# A nanobody interface on a plant protein kinase domain

The target is a protein kinase domain-containing protein from the fabids, a group of flowering plants, and the sequence used here may represent a single domain of it. The site is a largely helical surface on which aliphatic side chains lie among serines, threonines and charged residues.

Target sequence: MEMNENCDVYSFGVVTLEVIMGKHPGDLISLLSSSSSSSATTSTAHGILLKDVLDQRLEPPRNQVARIVASVAKLAFACLETNPQSRPTMQQISRELSIKRSPLSEMFGEITLGQLLV

The binder is a nanobody (VHH) of 117 residues, with this starting sequence: QLQLVESGGGLVQAGGSMRLSCAASGFSDPFYMGWHRQAPGKQRELVAKIVYERISYDDSVKGRFTISRDNTKNTVYLQMNSLKVEDTAVYYCAALTTYDGGAYEYWGQGTQVTVSS

Numbering is sequential along each chain and follows no antibody scheme. Nothing was tested experimentally, so all structures and effects on binding are computed predictions.

Initially, the binder's CDR1 loop lies against target D27, L31, T44 and I48. CDR2 reaches target K23, D52 and their neighbours, while CDR3 contacts target residues from D27 to A45. Each trial makes one substitution in the parent, meaning the best design so far, and is judged against it.

## The CDR3 margin and the contact with target D52

The first trial introduces G102R, which is predicted to help binding. The glycine only grazes target S30 and S34, and the arginine does no more. Elsewhere, binder F31 loses its packing against target I48, and binder E105 its packing against target T44. These contacts do not explain the gain. The variant becomes the parent.

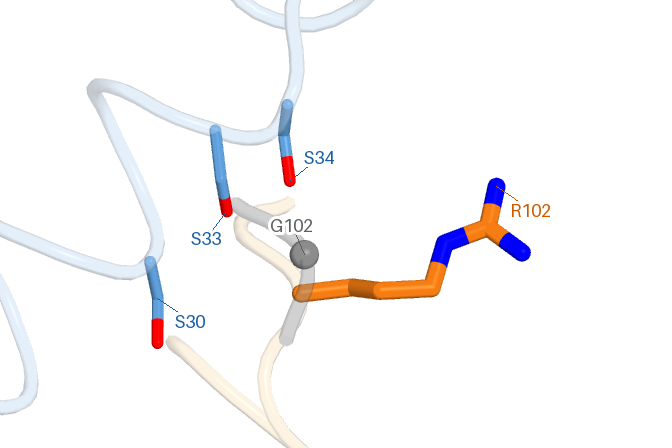
G102R near target S30, S33 and S34, with the old side chain in gray, the new one in orange and target residues in blue. In every panel, a dashed line is a polar contact in that particular model; the description keeps to bonds found in a majority of the models.

Given S56K, the variant is expected to fall far short of the parent in binding. Binder S56 forms a hydrogen bond with target D52, whereas the lysine variant cannot be placed reliably on the target. Lysine might seem a natural partner for aspartate, but it is probably too long for a gap that a serine hydroxyl already spans, and nearby target K51 may repel it. S56 is retained.

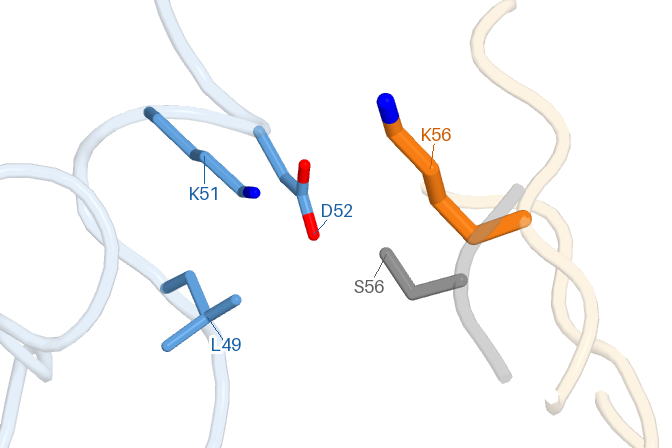
S56K beside target L49, K51 and D52.

## CDR1 against target T44 and I48

The Y32H variant is predicted to bind much less strongly. In the parent, the tyrosine ring rests against target T44 and I48; with histidine, no dependable binding geometry emerges. Histidine is aromatic too, but its smaller, more polar ring may cover these methyl-bearing side chains poorly.

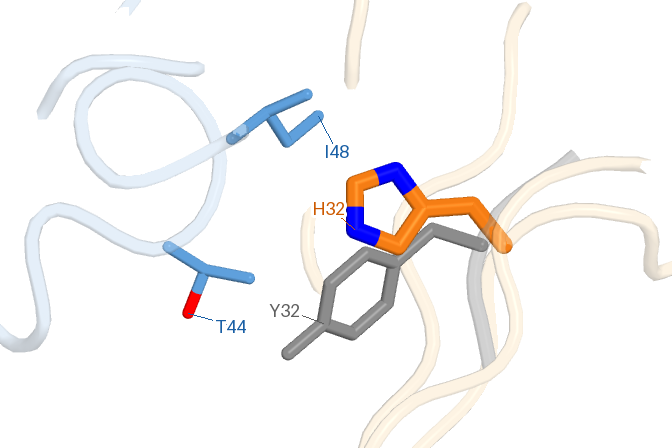
Y32H with target T44 and I48, the variant laid onto the parent's pose.

Y32T, made in the same parent, is modelled as strongly affinity-lowering. Again the tyrosine's contacts with target T44 and I48 give way to an uncertain complex. Threonine keeps a hydroxyl but presumably lacks the reach and broad face of the ring, so Y32 stays.

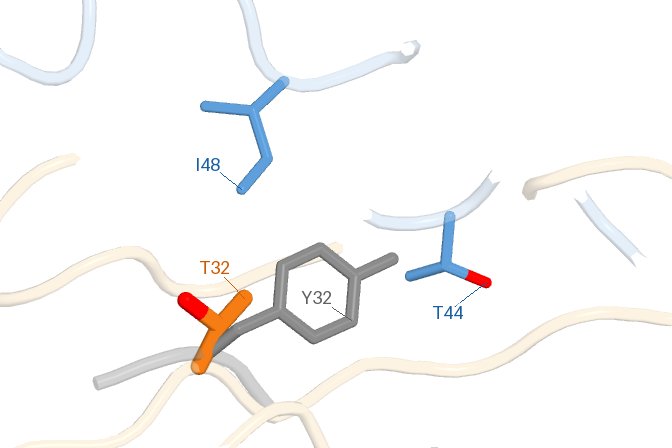
Y32T with target T44 and I48, the variant laid onto the parent's pose.

## CDR3 and CDR1 along the target helices

Compared with the parent, the R102N variant binds more weakly in the prediction. Where the arginine brushes target S30 and S34, the asparagine lies against target R101 in a shifted pose, and binder R54 loses its hydrogen bond to the backbone of target K51. Arginine thus fares better than both glycine and asparagine, possibly through charge or loop conformation, since its direct contacts are so light. R102 is kept.

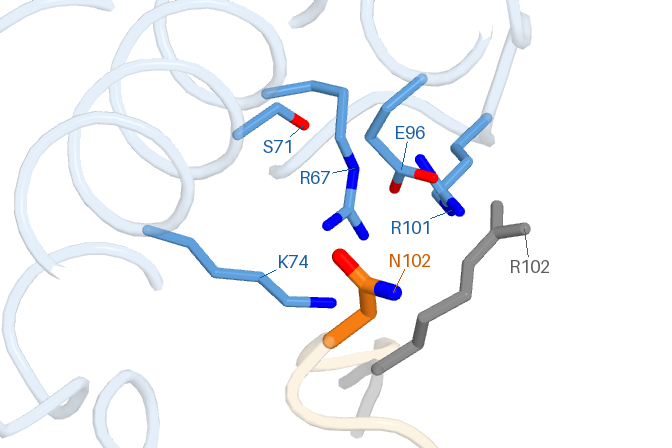
R102N with target R67, S71, K74, E96 and R101, the parent laid onto the new pose.

For this binder, T98G is predicted to hinder binding severely. The threonine hydrogen-bonds to target D27 and fits against D27 and S30, and without it the binder finds no well-defined position. Glycine removes both the hydroxyl and the packing surface, and it may also loosen CDR3. Any of these could contribute to the loss, and the substitution is discarded.

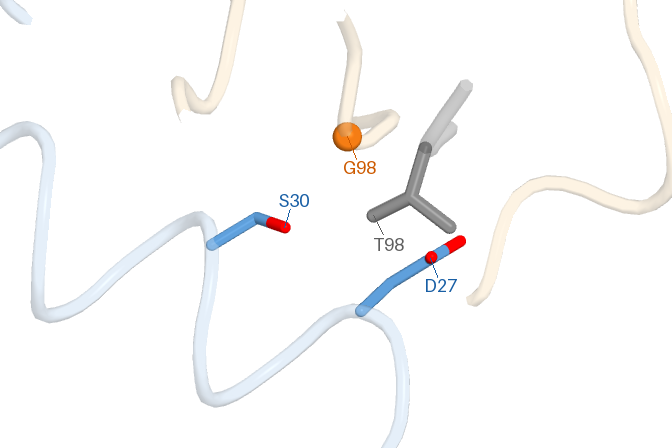
T98G beside target D27 and S30.

With F31T, the variant is expected to fall short of the parent. The phenylalanine touches target D27 and L31, while the threonine keeps only L31. New packing appears elsewhere, from binder L96 and T98 to target L31 and from binder E105 to target T41, but it apparently does not make up for the missing ring. F31 remains.

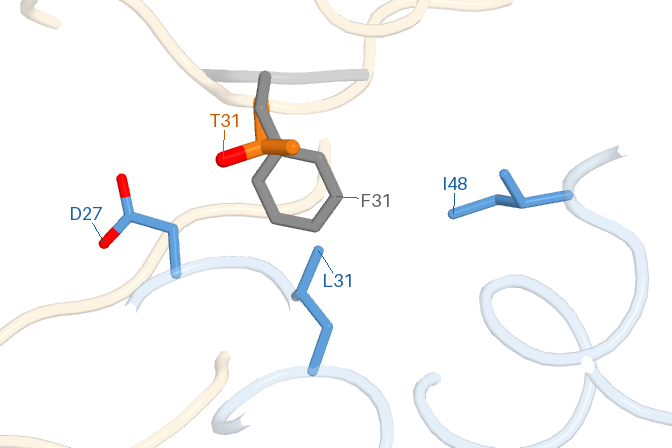
F31T with target D27, L31 and I48.

The E105M variant probably binds far less strongly, according to the model. In the parent, the glutamate accepts hydrogen bonds from target T42 and T44; the methionine variant has no trustworthy placement. Methionine is of comparable length but is a poor acceptor, which suggests that these threonines need a polar partner. E105 is retained.

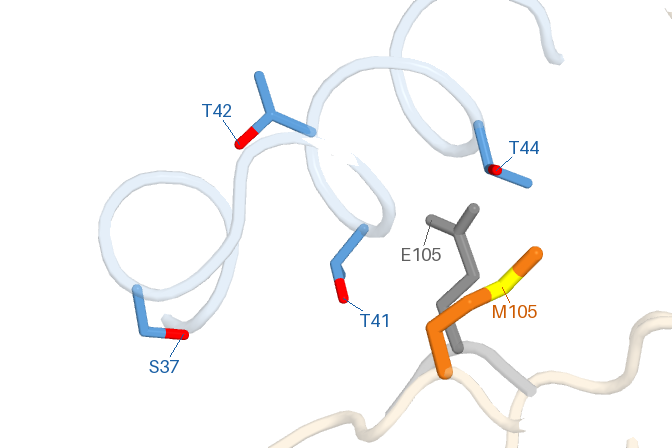
E105M with target S37, T41, T42 and T44.

Back in CDR1, Y32P is computed to lower affinity sharply. The parent's ring covers target T44 and I48, but no contacts can be assigned with confidence to the proline. Proline may distort the loop, although the simplest reading of the histidine, threonine and proline results together is that this position needs a large ring. The parent is unchanged.

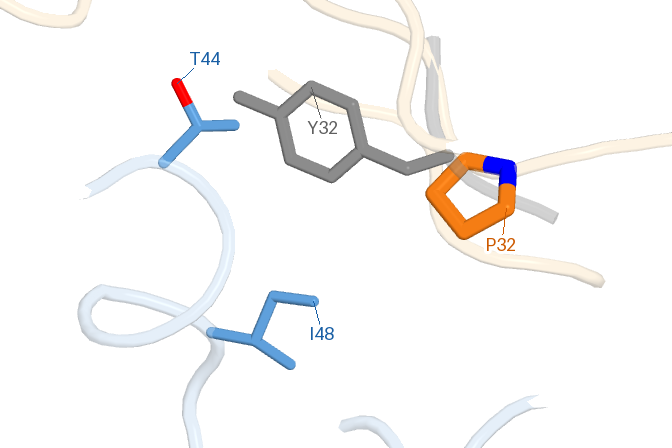
Y32P with target T44 and I48, the variant laid onto the parent's pose.

## CDR2 across target K23, L49 and D52

Set against the parent, the Y52L variant is predicted to bind much more weakly. Binder Y52 lies against target M21 and K23 in this parent, and the leucine variant yields no reliable complex. Hydrophobicity alone seems insufficient, perhaps because a flat ring supports these long, flexible side chains better than a branched one does. Y52 is kept.

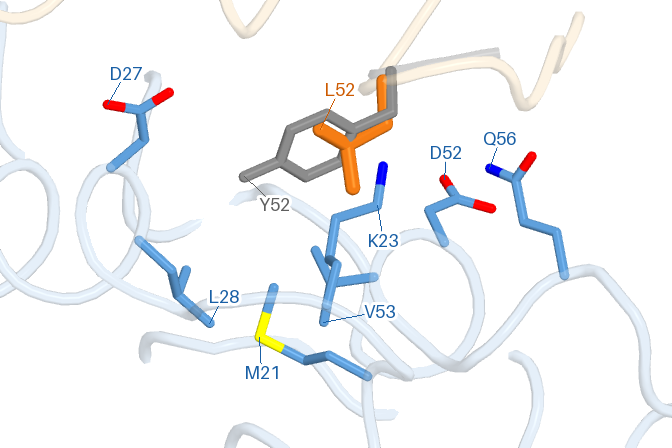
Y52L among target M21, K23, D27, L28, D52, V53 and Q56.

K49M is predicted to help binding. The binder's lysine donates a hydrogen bond to the backbone of target G47, and the methionine exchanges it for packing against target I48 and L49. A flexible nonpolar chain plausibly suits this aliphatic patch and avoids the cost of partly burying a charge. The variant, now carrying R102 and M49, becomes the parent.

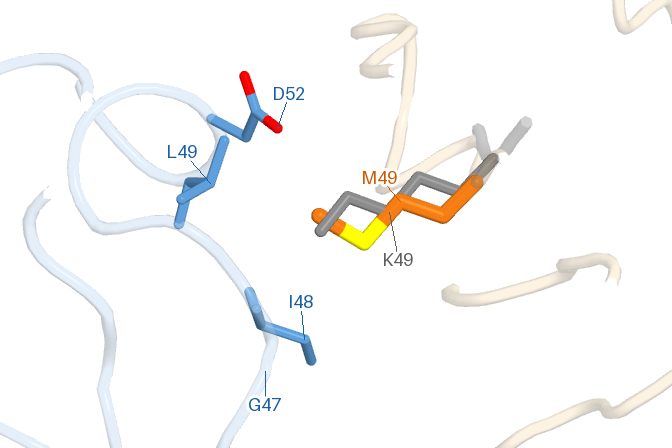
K49M with target G47, I48, L49 and D52.

Given Y52P, binding is expected to fall well below that of the new parent. Here the tyrosine leans on target K23 and hydrogen-bonds to target D27, while the proline variant's orientation is unresolved. Proline offers neither an aromatic face nor a hydroxyl, and it may strain the CDR2 backbone as well. It is not carried forward.

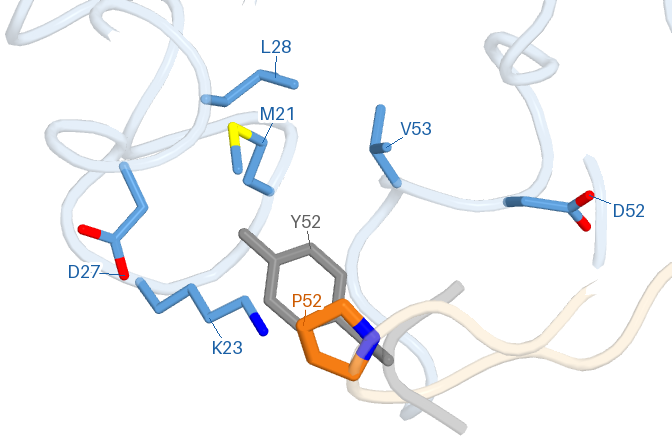
Y52P among target M21, K23, D27, L28, D52 and V53.

The R54N variant is predicted to bind more strongly. Both residues sit against target D52 and Q56, but the arginine's hydrogen bond to Q56 is replaced by one from asparagine to the backbone of D52. A short amide may fit this spot more closely and lose less freedom on binding than arginine does. N54 joins M49 and R102 in the parent.

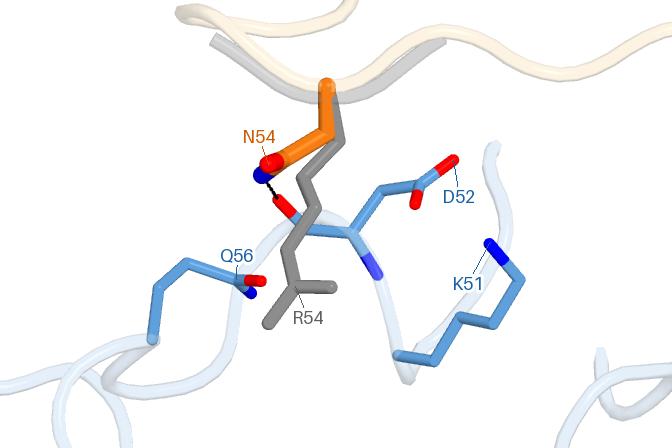
R54N beside target K51, D52 and Q56.

Y52G is computed to reduce affinity greatly. The parent's tyrosine rests on target K23 and hydrogen-bonds to target D27, whereas the glycine makes no consistent contact with the target. Binder L96 gains packing against target L31, but this apparently falls well short of compensating. Leucine, proline and glycine all lack both the aromatic ring and the hydroxyl, so the results suggest a need for tyrosine without showing which feature matters more. Y52 remains in the parent.

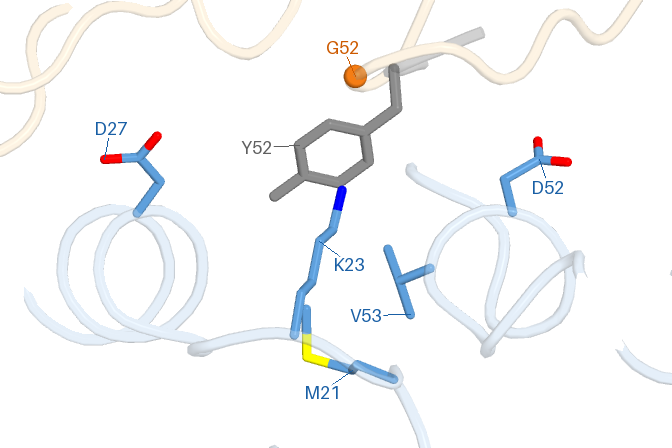
Y52G among target M21, K23, D27, D52 and V53.

N54H is modelled as affinity-lowering. Histidine preserves the hydrogen bond to the backbone of target D52 and the packing against D52 and Q56, so the contacts do not account for the difference. Its bulkier ring may simply fit less comfortably. N54 is retained.

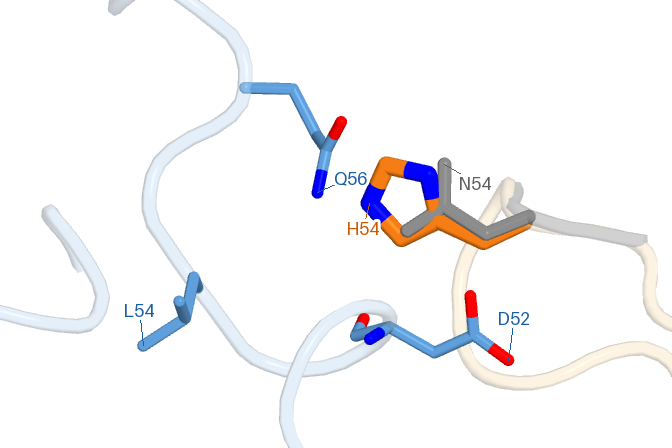
N54H beside target D52, L54 and Q56.

Relative to the parent, the N54F variant has far weaker predicted binding. The asparagine engages target D52 and Q56, whereas phenylalanine leaves the complex without a credible arrangement. Its side chain is large and cannot donate a hydrogen bond to the target backbone. Together with the arginine and histidine results, this suggests a preference for a compact polar residue, and N54 stays.

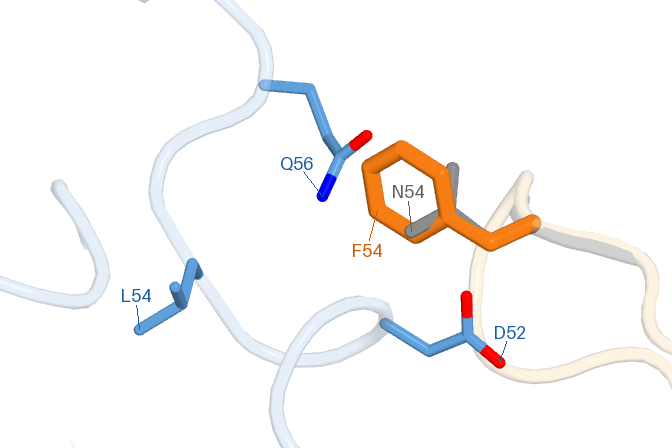
N54F with target D52, L54 and Q56, the variant laid onto the parent's pose.

## The interface as a whole

The best design combines K49M, R54N and G102R. It is predicted to bind far better than the starting nanobody, although its interface is modelled with only moderate confidence.

Final sequence: QLQLVESGGGLVQAGGSMRLSCAASGFSDPFYMGWHRQAPGKQRELVAMIVYENISYDDSVKGRFTISRDNTKNTVYLQMNSLKVEDTAVYYCAALTTYDGRAYEYWGQGTQVTVSS

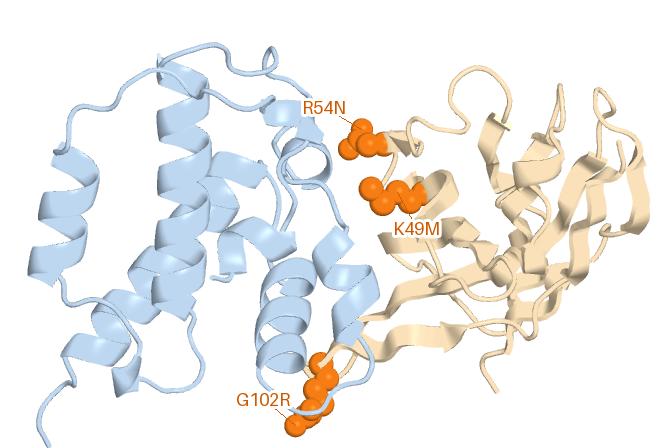
The whole final complex, with the target in pale blue, the binder in pale orange and the side chains that differ from the start as orange spheres.

The predictions favor a binder that covers the target's nonpolar side chains with aromatic or hydrophobic ones: F31 on target L31, Y32 on target T44 and I48, and M49 on target I48 and L49. They also favor tyrosine at binder position 52, where it can both rest on target K23 and hydrogen-bond to target D27. Binder V51, L96 and A103 add further packing, but no trial tests them.

Around this packing, the predictions favor polar groups of suitable length: S56 for target K51 and D52, N54 for the backbone of target D52, T98 for target D27, and E105 for target T44. Arginine is preferred at binder position 102, for reasons the contacts leave open.

The changes to avoid, on this computed evidence, are smaller replacements for the rings at binder positions 31, 32 and 52, loss of the hydrogen-bonding side chains at 98 and 105, lysine at 56, and bulky residues at 54. Added hydrophobicity is favored where it meets a nonpolar patch, as at position 49, and disfavored where it displaces a well-matched polar contact, as at 54 and 105.